The target was a toxin from Alphaproteobacteria, or possibly one domain of it: MAEFRLRPEADDDLASIWRWTLDRWSRNQADDYHDTLTAAMALLAEEPHRGQSAADIDEGLMRRTCNAHVIFYRLANHGIDVVRVLHAKMNWATHLKDDE

The starting binder was a nanobody, numbered sequentially along its chain: QVQLVESGGGSVQAGGSLRLSCAASGSILSFLVVGWFRQAPGKEREGVAALFVKSRYAYYANSVKGRFTVSLDNAKNTVYLQMNSLKPEDTALYYCAAVRRILTFSLSPEVFDYWGQGTQVTVSA

This is the structural model for those sequences.
Amino acid sequence: MAEFRLRPEADDDLASIWRWTLDRWSRNQADDYHDTLTAAMALLAEEPHRGQSAADIDEGLMRRTCNAHVIFYRLANHGIDVVRVLHAKMNWATHLKDDE
Amino acid sequence: QVQLVESGGGSVQAGGSLRLSCAASGSILSFLVVGWFRQAPGKEREGVAALFVKSRYAYYANSVKGRFTVSLDNAKNTVYLQMNSLKPEDTALYYCAAVRRILTFSLSPEVFDYWGQGTQVTVSA
């Protein structure tokens, strides 16, 4: 059964997105967007091919756009590991360049 | 403390249908995921279906895909499990479960924090 697991940095990204959305919109919209992002991760765990290669950033990295953000993930035995959730207009290489 | 209460269990012949209900004492929309689990005598509790309550994305075990449908009626604060084309192998105690936040998503019991007491489904040949 396919699973997704959040790396600590991705969990922090989701928390930051939630707070940002709360500050500009509402608690309901922040909760709705969090659900949307995490449901997209569940779909990617089942159908990892729905994303695109991000090997130009780091070998084995995959990505999928979800609204204003991009979900970065890697294939794993259990399904996927969600590495980061970054805004579509960020410089991704700067934020994804780690040895983890 | 939020309580989950299942209902709608019963006996049915193979090929029949049942609809289970999971009512919450607090708002069902306060959860991220609501799931259905089942446990047959002498077996481990296994995940059947899950629903991301706001986006309505549904996730199913392979053994029930195409036969079972999970849904939410927000006005009634209730999640349903529609079970069609029932088989004797579906006989089990069915549980509703919920969680507000996850670091790992799977249809494993340890992901879920809130549990009902269960409702029996019996499917005769």

All structures and outcomes described here were computed rather than measured, and may not reflect real binding.

## Variant 1: positions 52, 59 and 106

With F52N, Y59I and S106H, the binder was predicted to bind far worse than the starting design, which served as the first reference. No reliable pose emerged. In CDR2, F52 had lain against the target's helical D35, T38, A39 and A42, while Y59 had touched M1 and E46 and hydrogen-bonded to the A2 backbone. S106, in CDR3, had rested on the target's E3. Small, polar asparagine was probably a poor cover for the alanine-rich helix face, although any of the replacements could have contributed.

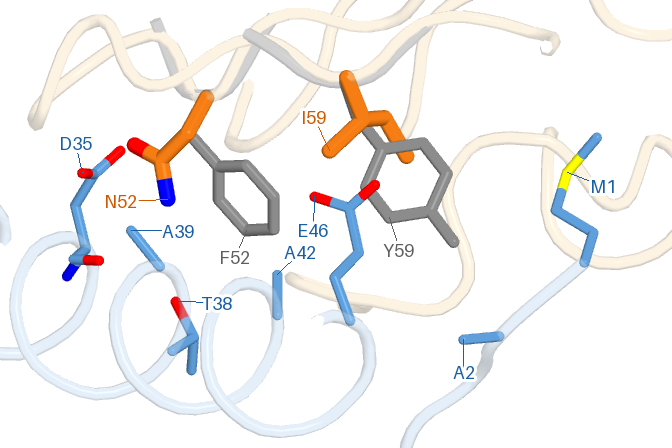
F52N and Y59I, laid onto the reference pose near target M1, A39, A42 and E46, with old side chains gray, new ones orange and target residues blue. The close-ups each come from a single predicted structure, whose polar contacts are dashed; some don't hold up in repeat predictions, and the text doesn't count them.

## Variant 2: positions 52, 54 and 107

The predicted change in binding for F52M, K54N and L107S was a large decrease, and the binder could not be placed with confidence. K54, in CDR2, had sat against the target's acidic D31, D32 and D35, forming a salt bridge with D32. L107, in CDR3, had covered the target's M1. The variant gave up an aromatic ring, a positive charge and a hydrophobic side chain at once, so their costs could not be separated.

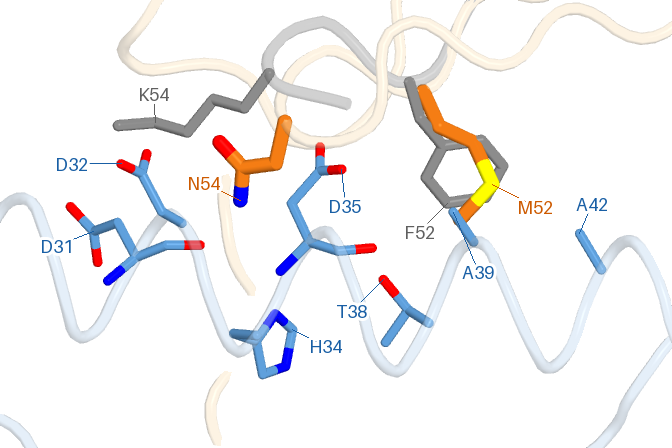
F52M and K54N, laid onto the reference pose beside target D31, D32, D35, T38 and A39.

## Variant 3: positions 32 and 57

Modelled engagement of the target by the L32G, Y57H variant waned sharply, leaving no dependable pose. The binder's L32, in CDR1, had leaned on target H34 and D35. Y57, in CDR2, had covered target A39, A42 and L43 and hydrogen-bonded to E46. Glycine has no side chain and histidine is smaller and more polar than tyrosine, so both may have left helix surface exposed.

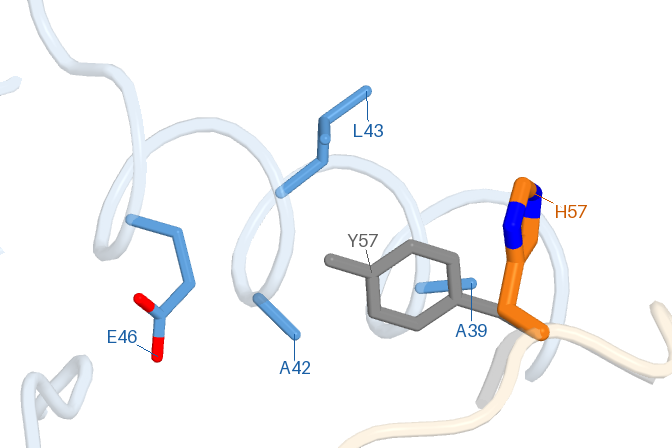
Y57H beside target A39, A42, L43 and E46.

## Variant 4: positions 105 and 107

Incorporating F105I and L107M greatly reduced predicted affinity, and the binding geometry became uncertain. F105, in CDR3, had paired its backbone with the target's strand at F4 while packing against both F4 and the helical A42. Isoleucine is also hydrophobic, but perhaps lacked the reach and flat face to span strand and helix. The replacement of L107, beside target M1, may have added to the loss.

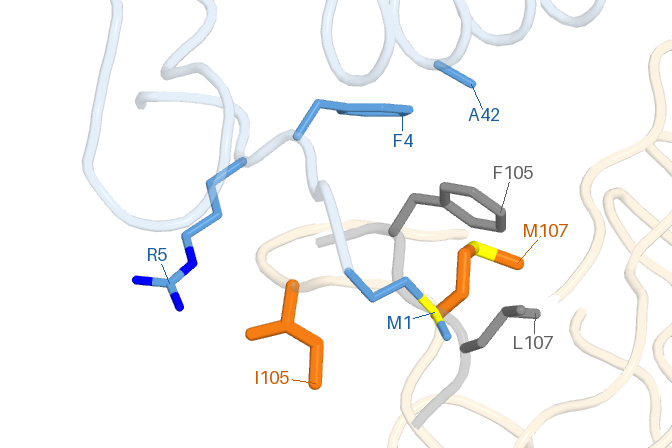
F105I and L107M, laid onto the reference pose near target M1, F4 and A42.

## Variant 5: positions 103 and 110

Predicted binding after the CDR3 replacements L103V and E110S improved, and this variant became the reference. V103 kept leucine's backbone hydrogen bond with target L6 but no longer touched D11. Position 110 made no lasting contact in either form, so the contacts did not explain the gain. Valine's preference for extended backbones may have suited pairing with the target's strand, or removing a negative charge may have helped near an acidic target.

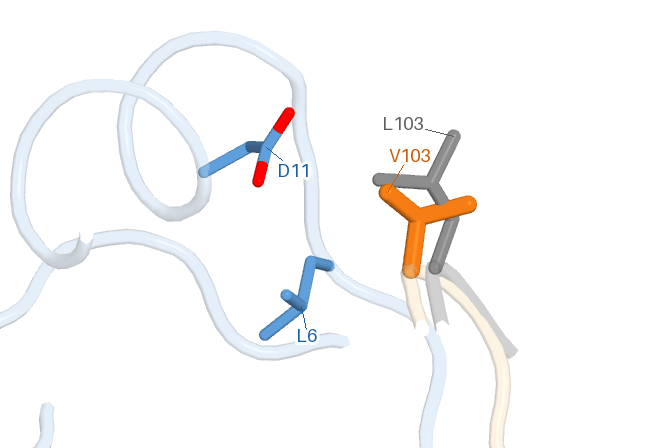
L103V beside target L6 and D11.

## Variant 6: positions 32, 54 and 103

L32I, K54R and V103P were predicted to weaken binding greatly relative to the reference, with no trustworthy pose. Proline lacks an amide hydrogen and restricts the backbone, so it could have disrupted the pairing of V103 with target L6. The other replacements were milder in chemistry: arginine kept the charge that had faced target D32, and isoleucine reshaped the side chain beside H34 and D35. Their individual effects were unresolved.

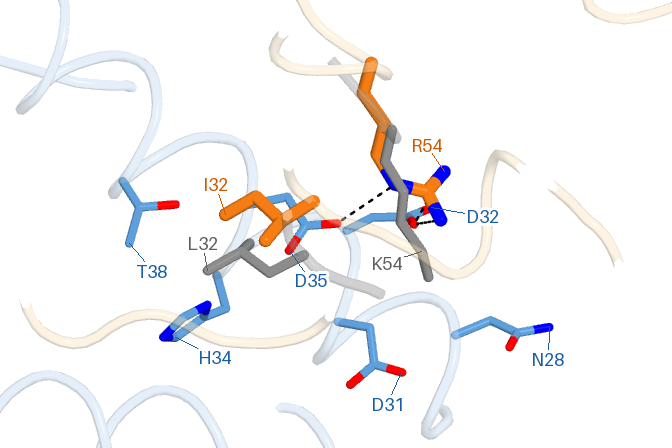
K54R and L32I near target N28, D31, D32, H34 and D35.

## Variant 7: positions 32 and 54

With L32R and K54N, the binder ended up binding worse in the prediction. Like leucine, R32 touched target H34, and it added salt bridges to D31 and D35. N54 hydrogen-bonded to D35 but lost lysine's salt bridge to target D32. Nearby, the binder's S55 lost a hydrogen bond to D35, and Y57 slipped off A42 and L43. The new salt bridges apparently did not repay these losses, suggesting that the placement of a positive charge mattered.

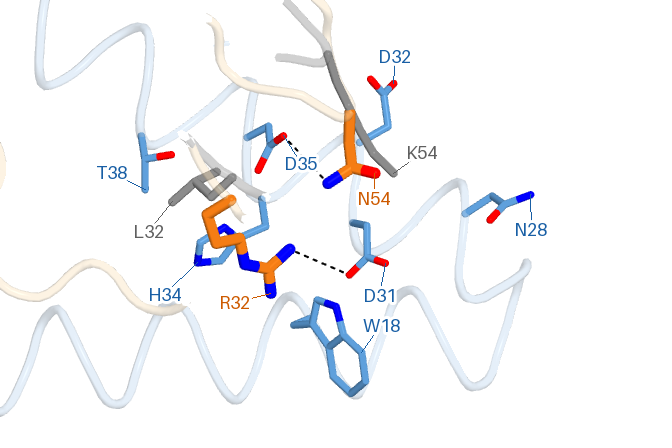
K54N and L32R beside target D31, D32, H34 and D35.

## Variant 8: positions 54, 55 and 104

For K54R, S55Q and T104V, the computed change in binding was an increase, and all were carried into a new reference. R54 kept the salt bridge to target D32, added one to D35 and hydrogen-bonded to N28. Q55, in CDR2, exchanged serine's hydrogen bonds to D35 for one to T36, and lay against D35 and A39. V104, in CDR3, rested on target R5 as threonine had.

Elsewhere, the binder's L32 and I102 reached target T38, Y59 moved its hydrogen bond from the A2 backbone to that of L43, Y57 eased off A42, and framework K65 lost its salt bridge to E46. Arginine's broad guanidinium group plausibly suited the aspartate cluster, but no replacement was tested alone.

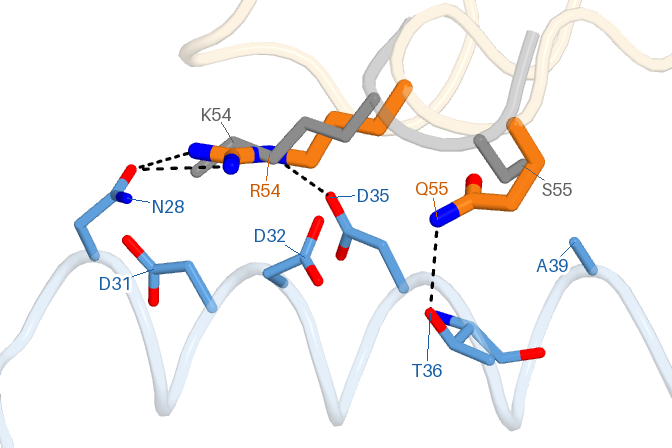
K54R and S55Q beside target N28, D32, D35, T36 and A39.

## Variant 9: positions 30, 54 and 103

Predicted engagement by the S30R, R54K, V103G variant fell steeply, and no convincing complex formed. S30, in CDR1, had made no persistent contact. R54K removed the arginine that had reached target N28, D32 and D35, though lysine had supported a pose in earlier references. Glycine was perhaps the likelier culprit, since its flexibility could have loosened the backbone pairing of position 103 with target L6.

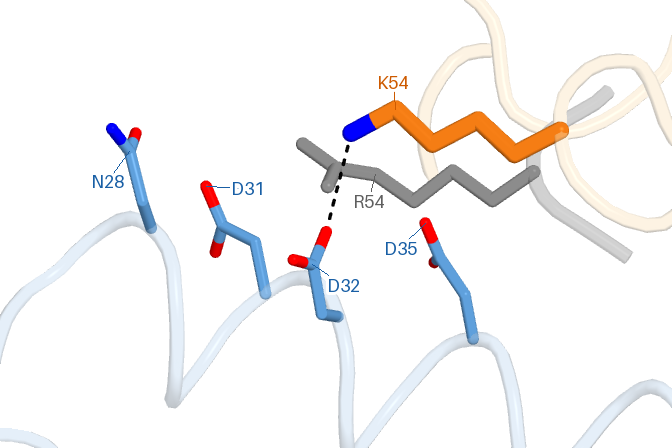
R54K beside target N28, D31, D32 and D35.

## Variant 10: positions 32 and 52

Introducing L32I and F52S was expected to lower affinity greatly, and the pose was left in doubt. The binder's L32 had touched target D35 and T38, and F52 had covered T38, A39 and A42. Serine could fill little of the ring's space. Asparagine and methionine at 52 had also accompanied large losses, which suggested a need for the ring, although L32I had itself appeared in a poorly performing variant.

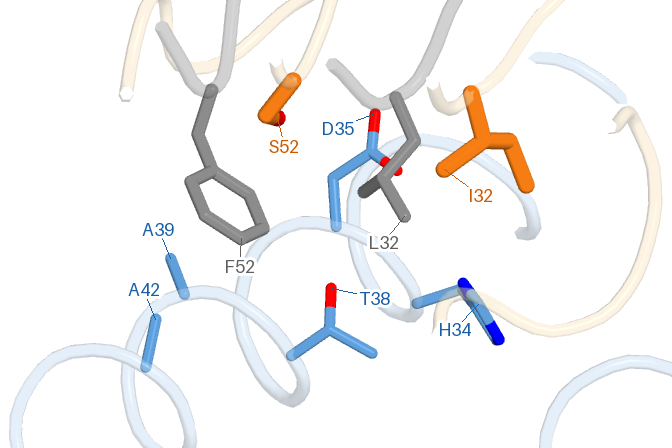
F52S and L32I near target H34, D35, T38, A39 and A42.

## Variant 11: positions 59 and 105

Modelled binding after Y59W and F105L deteriorated markedly, without a well-defined pose. Y59 had touched target M1, A42 and E46 and hydrogen-bonded to the L43 backbone, while F105 had packed against M1, F4 and A42. Tryptophan may have crowded this shared site. Alternatively, leucine, like isoleucine before it, may have been an inadequate substitute for the ring at 105.

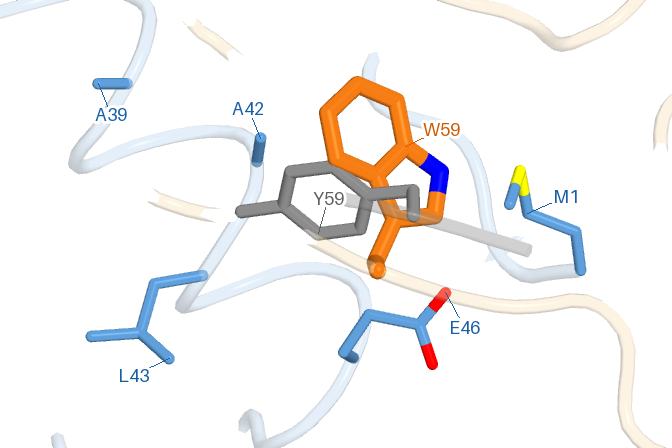
Y59W beside target M1, A42, L43 and E46.

## Variant 12: positions 54 and 107

The prediction for R54I and L107R was much weaker binding than the reference, with no credible placement on the target. Isoleucine could not reproduce the salt bridges of R54 to target D32 and D35 or its hydrogen bond to N28. Arginine at 107 put a charge where leucine had met the target's M1. Both looked like mismatches: a nonpolar group facing acids, and a charged one facing methionine.

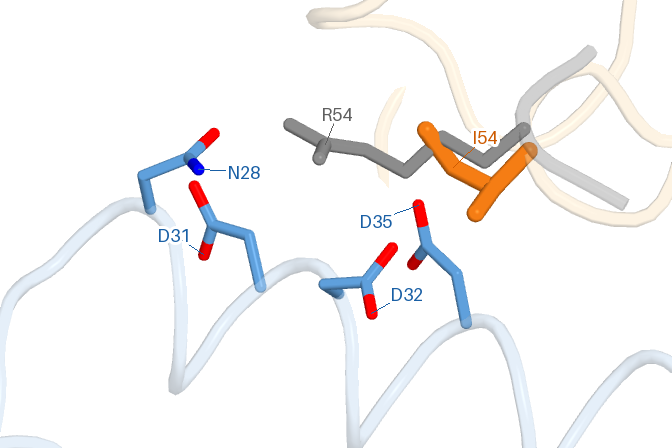
R54I, laid onto the reference pose beside target N28, D31, D32 and D35.

## Variant 13: positions 55 and 59

With Q55S and Y59P, the binder was predicted to bind better, and this variant became the reference. The restored S55 gave up glutamine's contacts with target T36 and A39 and regained its hydrogen bonds to D35. P59 kept only tyrosine's contact with M1. The binder's V53 gained a backbone hydrogen bond to D35, F52 touched D35 again and L32 returned to H34. R54 lost its salt bridge to D35, and L32 and I102 left T38.

CDR2 seemed to have settled around target D35, perhaps helped by serine's small size or proline's rigidity. Tyrosine at 59 was evidently dispensable in this setting.

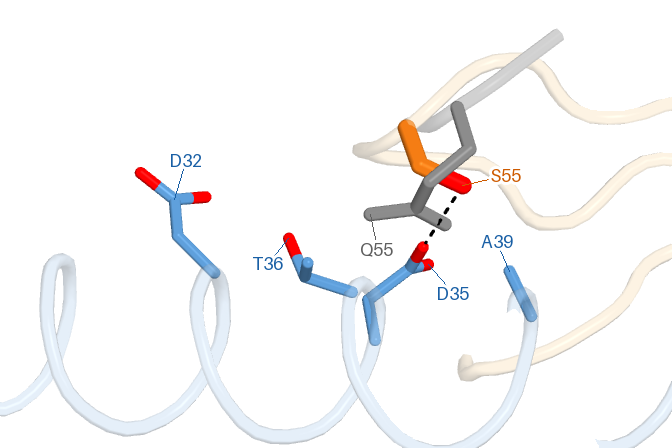
Q55S beside target D32, D35, T36 and A39.

## Variant 14: positions 57 and 105

The computed effect of Y57G and F105D was a large decrease in binding, and the pose became unreliable. Glycine removed the ring that had covered target A39, A42 and L43. Aspartate placed a charge where F105 had met the nonpolar F4 and A42. Either change could have undermined the hydrophobic center of the interface.

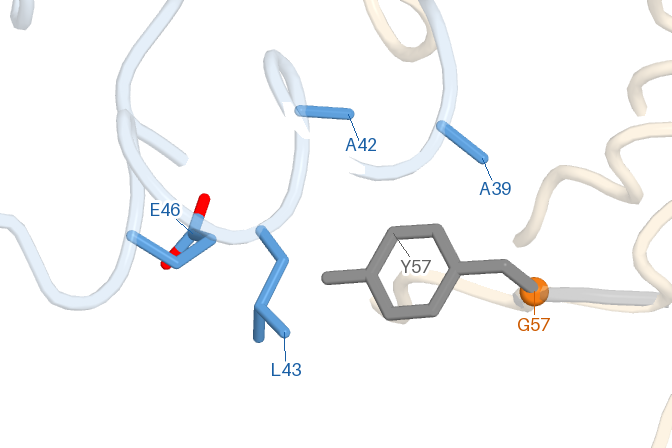
Y57G, laid onto the reference pose near target A39, A42, L43 and E46.

## Variant 15: positions 57, 59 and 107

Engagement by the Y57F, P59M, L107Y variant waned in the model. F57 covered target A39, A42 and L43 just as tyrosine had, and Y107 touched M1 as leucine had. M59 traded proline's contact with M1 for A42 and E46. These similar contacts gave no clear explanation, and the cost may have lain in the missing hydroxyl, a looser backbone at 59 or the extra bulk at 107.

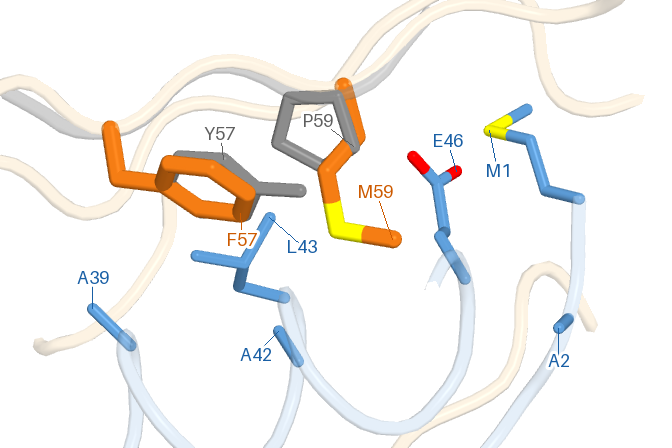
Y57F and P59M near target M1, A39, A42, L43 and E46.

## Variant 16: positions 57, 104 and 110

Incorporating Y57I, V104G and S110D sharply reduced predicted affinity. I57 still touched target A39 and L43 but not A42. G104 lost valine's packing on target R5 and made a backbone hydrogen bond to D11, while D110, like serine, had no stable contact. The binder's F52 and V53 also let go of D35, and I102 of F4. Reduced side-chain bulk may have loosened the fit on both helix and strand, and the added negative charge may have contributed.

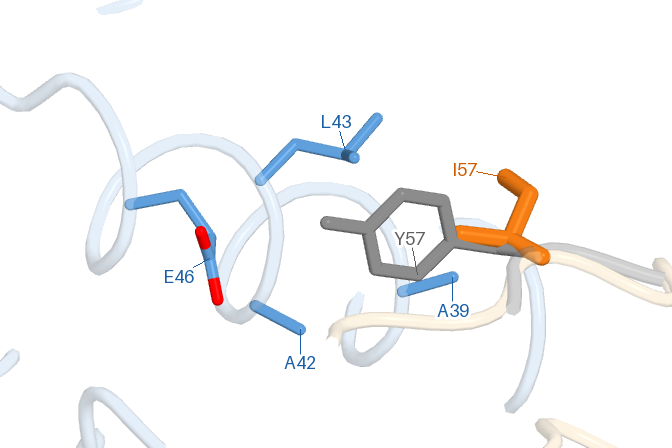
Y57I beside target A39, A42, L43 and E46.

## The resulting design

Variant 13 was the best overall, with a confidently modelled interface and far better predicted binding than the start. It carried K54R, Y59P, L103V, T104V and E110S: QVQLVESGGGSVQAGGSLRLSCAASGSILSFLVVGWFRQAPGKEREGVAALFVRSRYAPYANSVKGRFTVSLDNAKNTVYLQMNSLKPEDTALYYCAAVRRIVVFSLSPSVFDYWGQGTQVTVSA

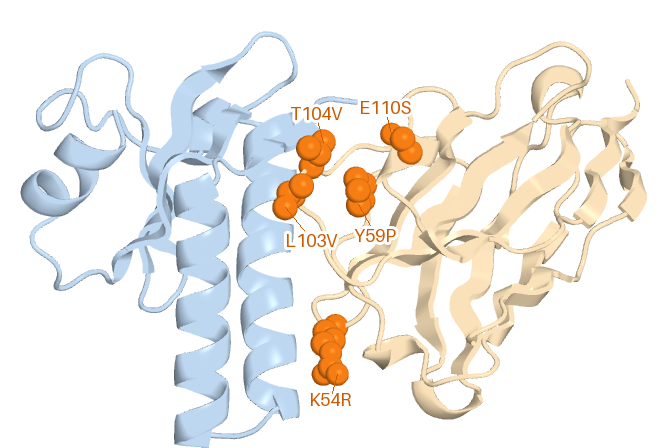
The final complex, with the target pale blue, the binder pale orange and side chains that differ from the start as orange spheres.

## What the target wanted from a binder

The predictions favored aromatic cover for the target's nonpolar surface: binder F52 on T38, A39 and A42, Y57 on A39, A42 and L43, and F105 between F4 and A42. At the acidic part of the helix they favored a positive side chain at binder position 54, finally an arginine pairing with target D31 and D32. Beside it, small, polar S55 and the CDR2 backbone hydrogen-bonded to D35.

Along the target's strand, the favored CDR3 made backbone hydrogen bonds from V103 to L6 and from F105 to F4, with V104 resting on R5. Binder L32 on target H34 and D35, and L107 and P59 on M1, supplied nonpolar packing at the edges.

The predictions disfavored replacing the aromatic residues at 52, 57 or 105, removing the charge at 54, exchanging leucine at 32 or 107, and putting glycine or proline at 103 or glycine at 104. Because every variant combined replacements, these preferences were inferred from patterns rather than established position by position.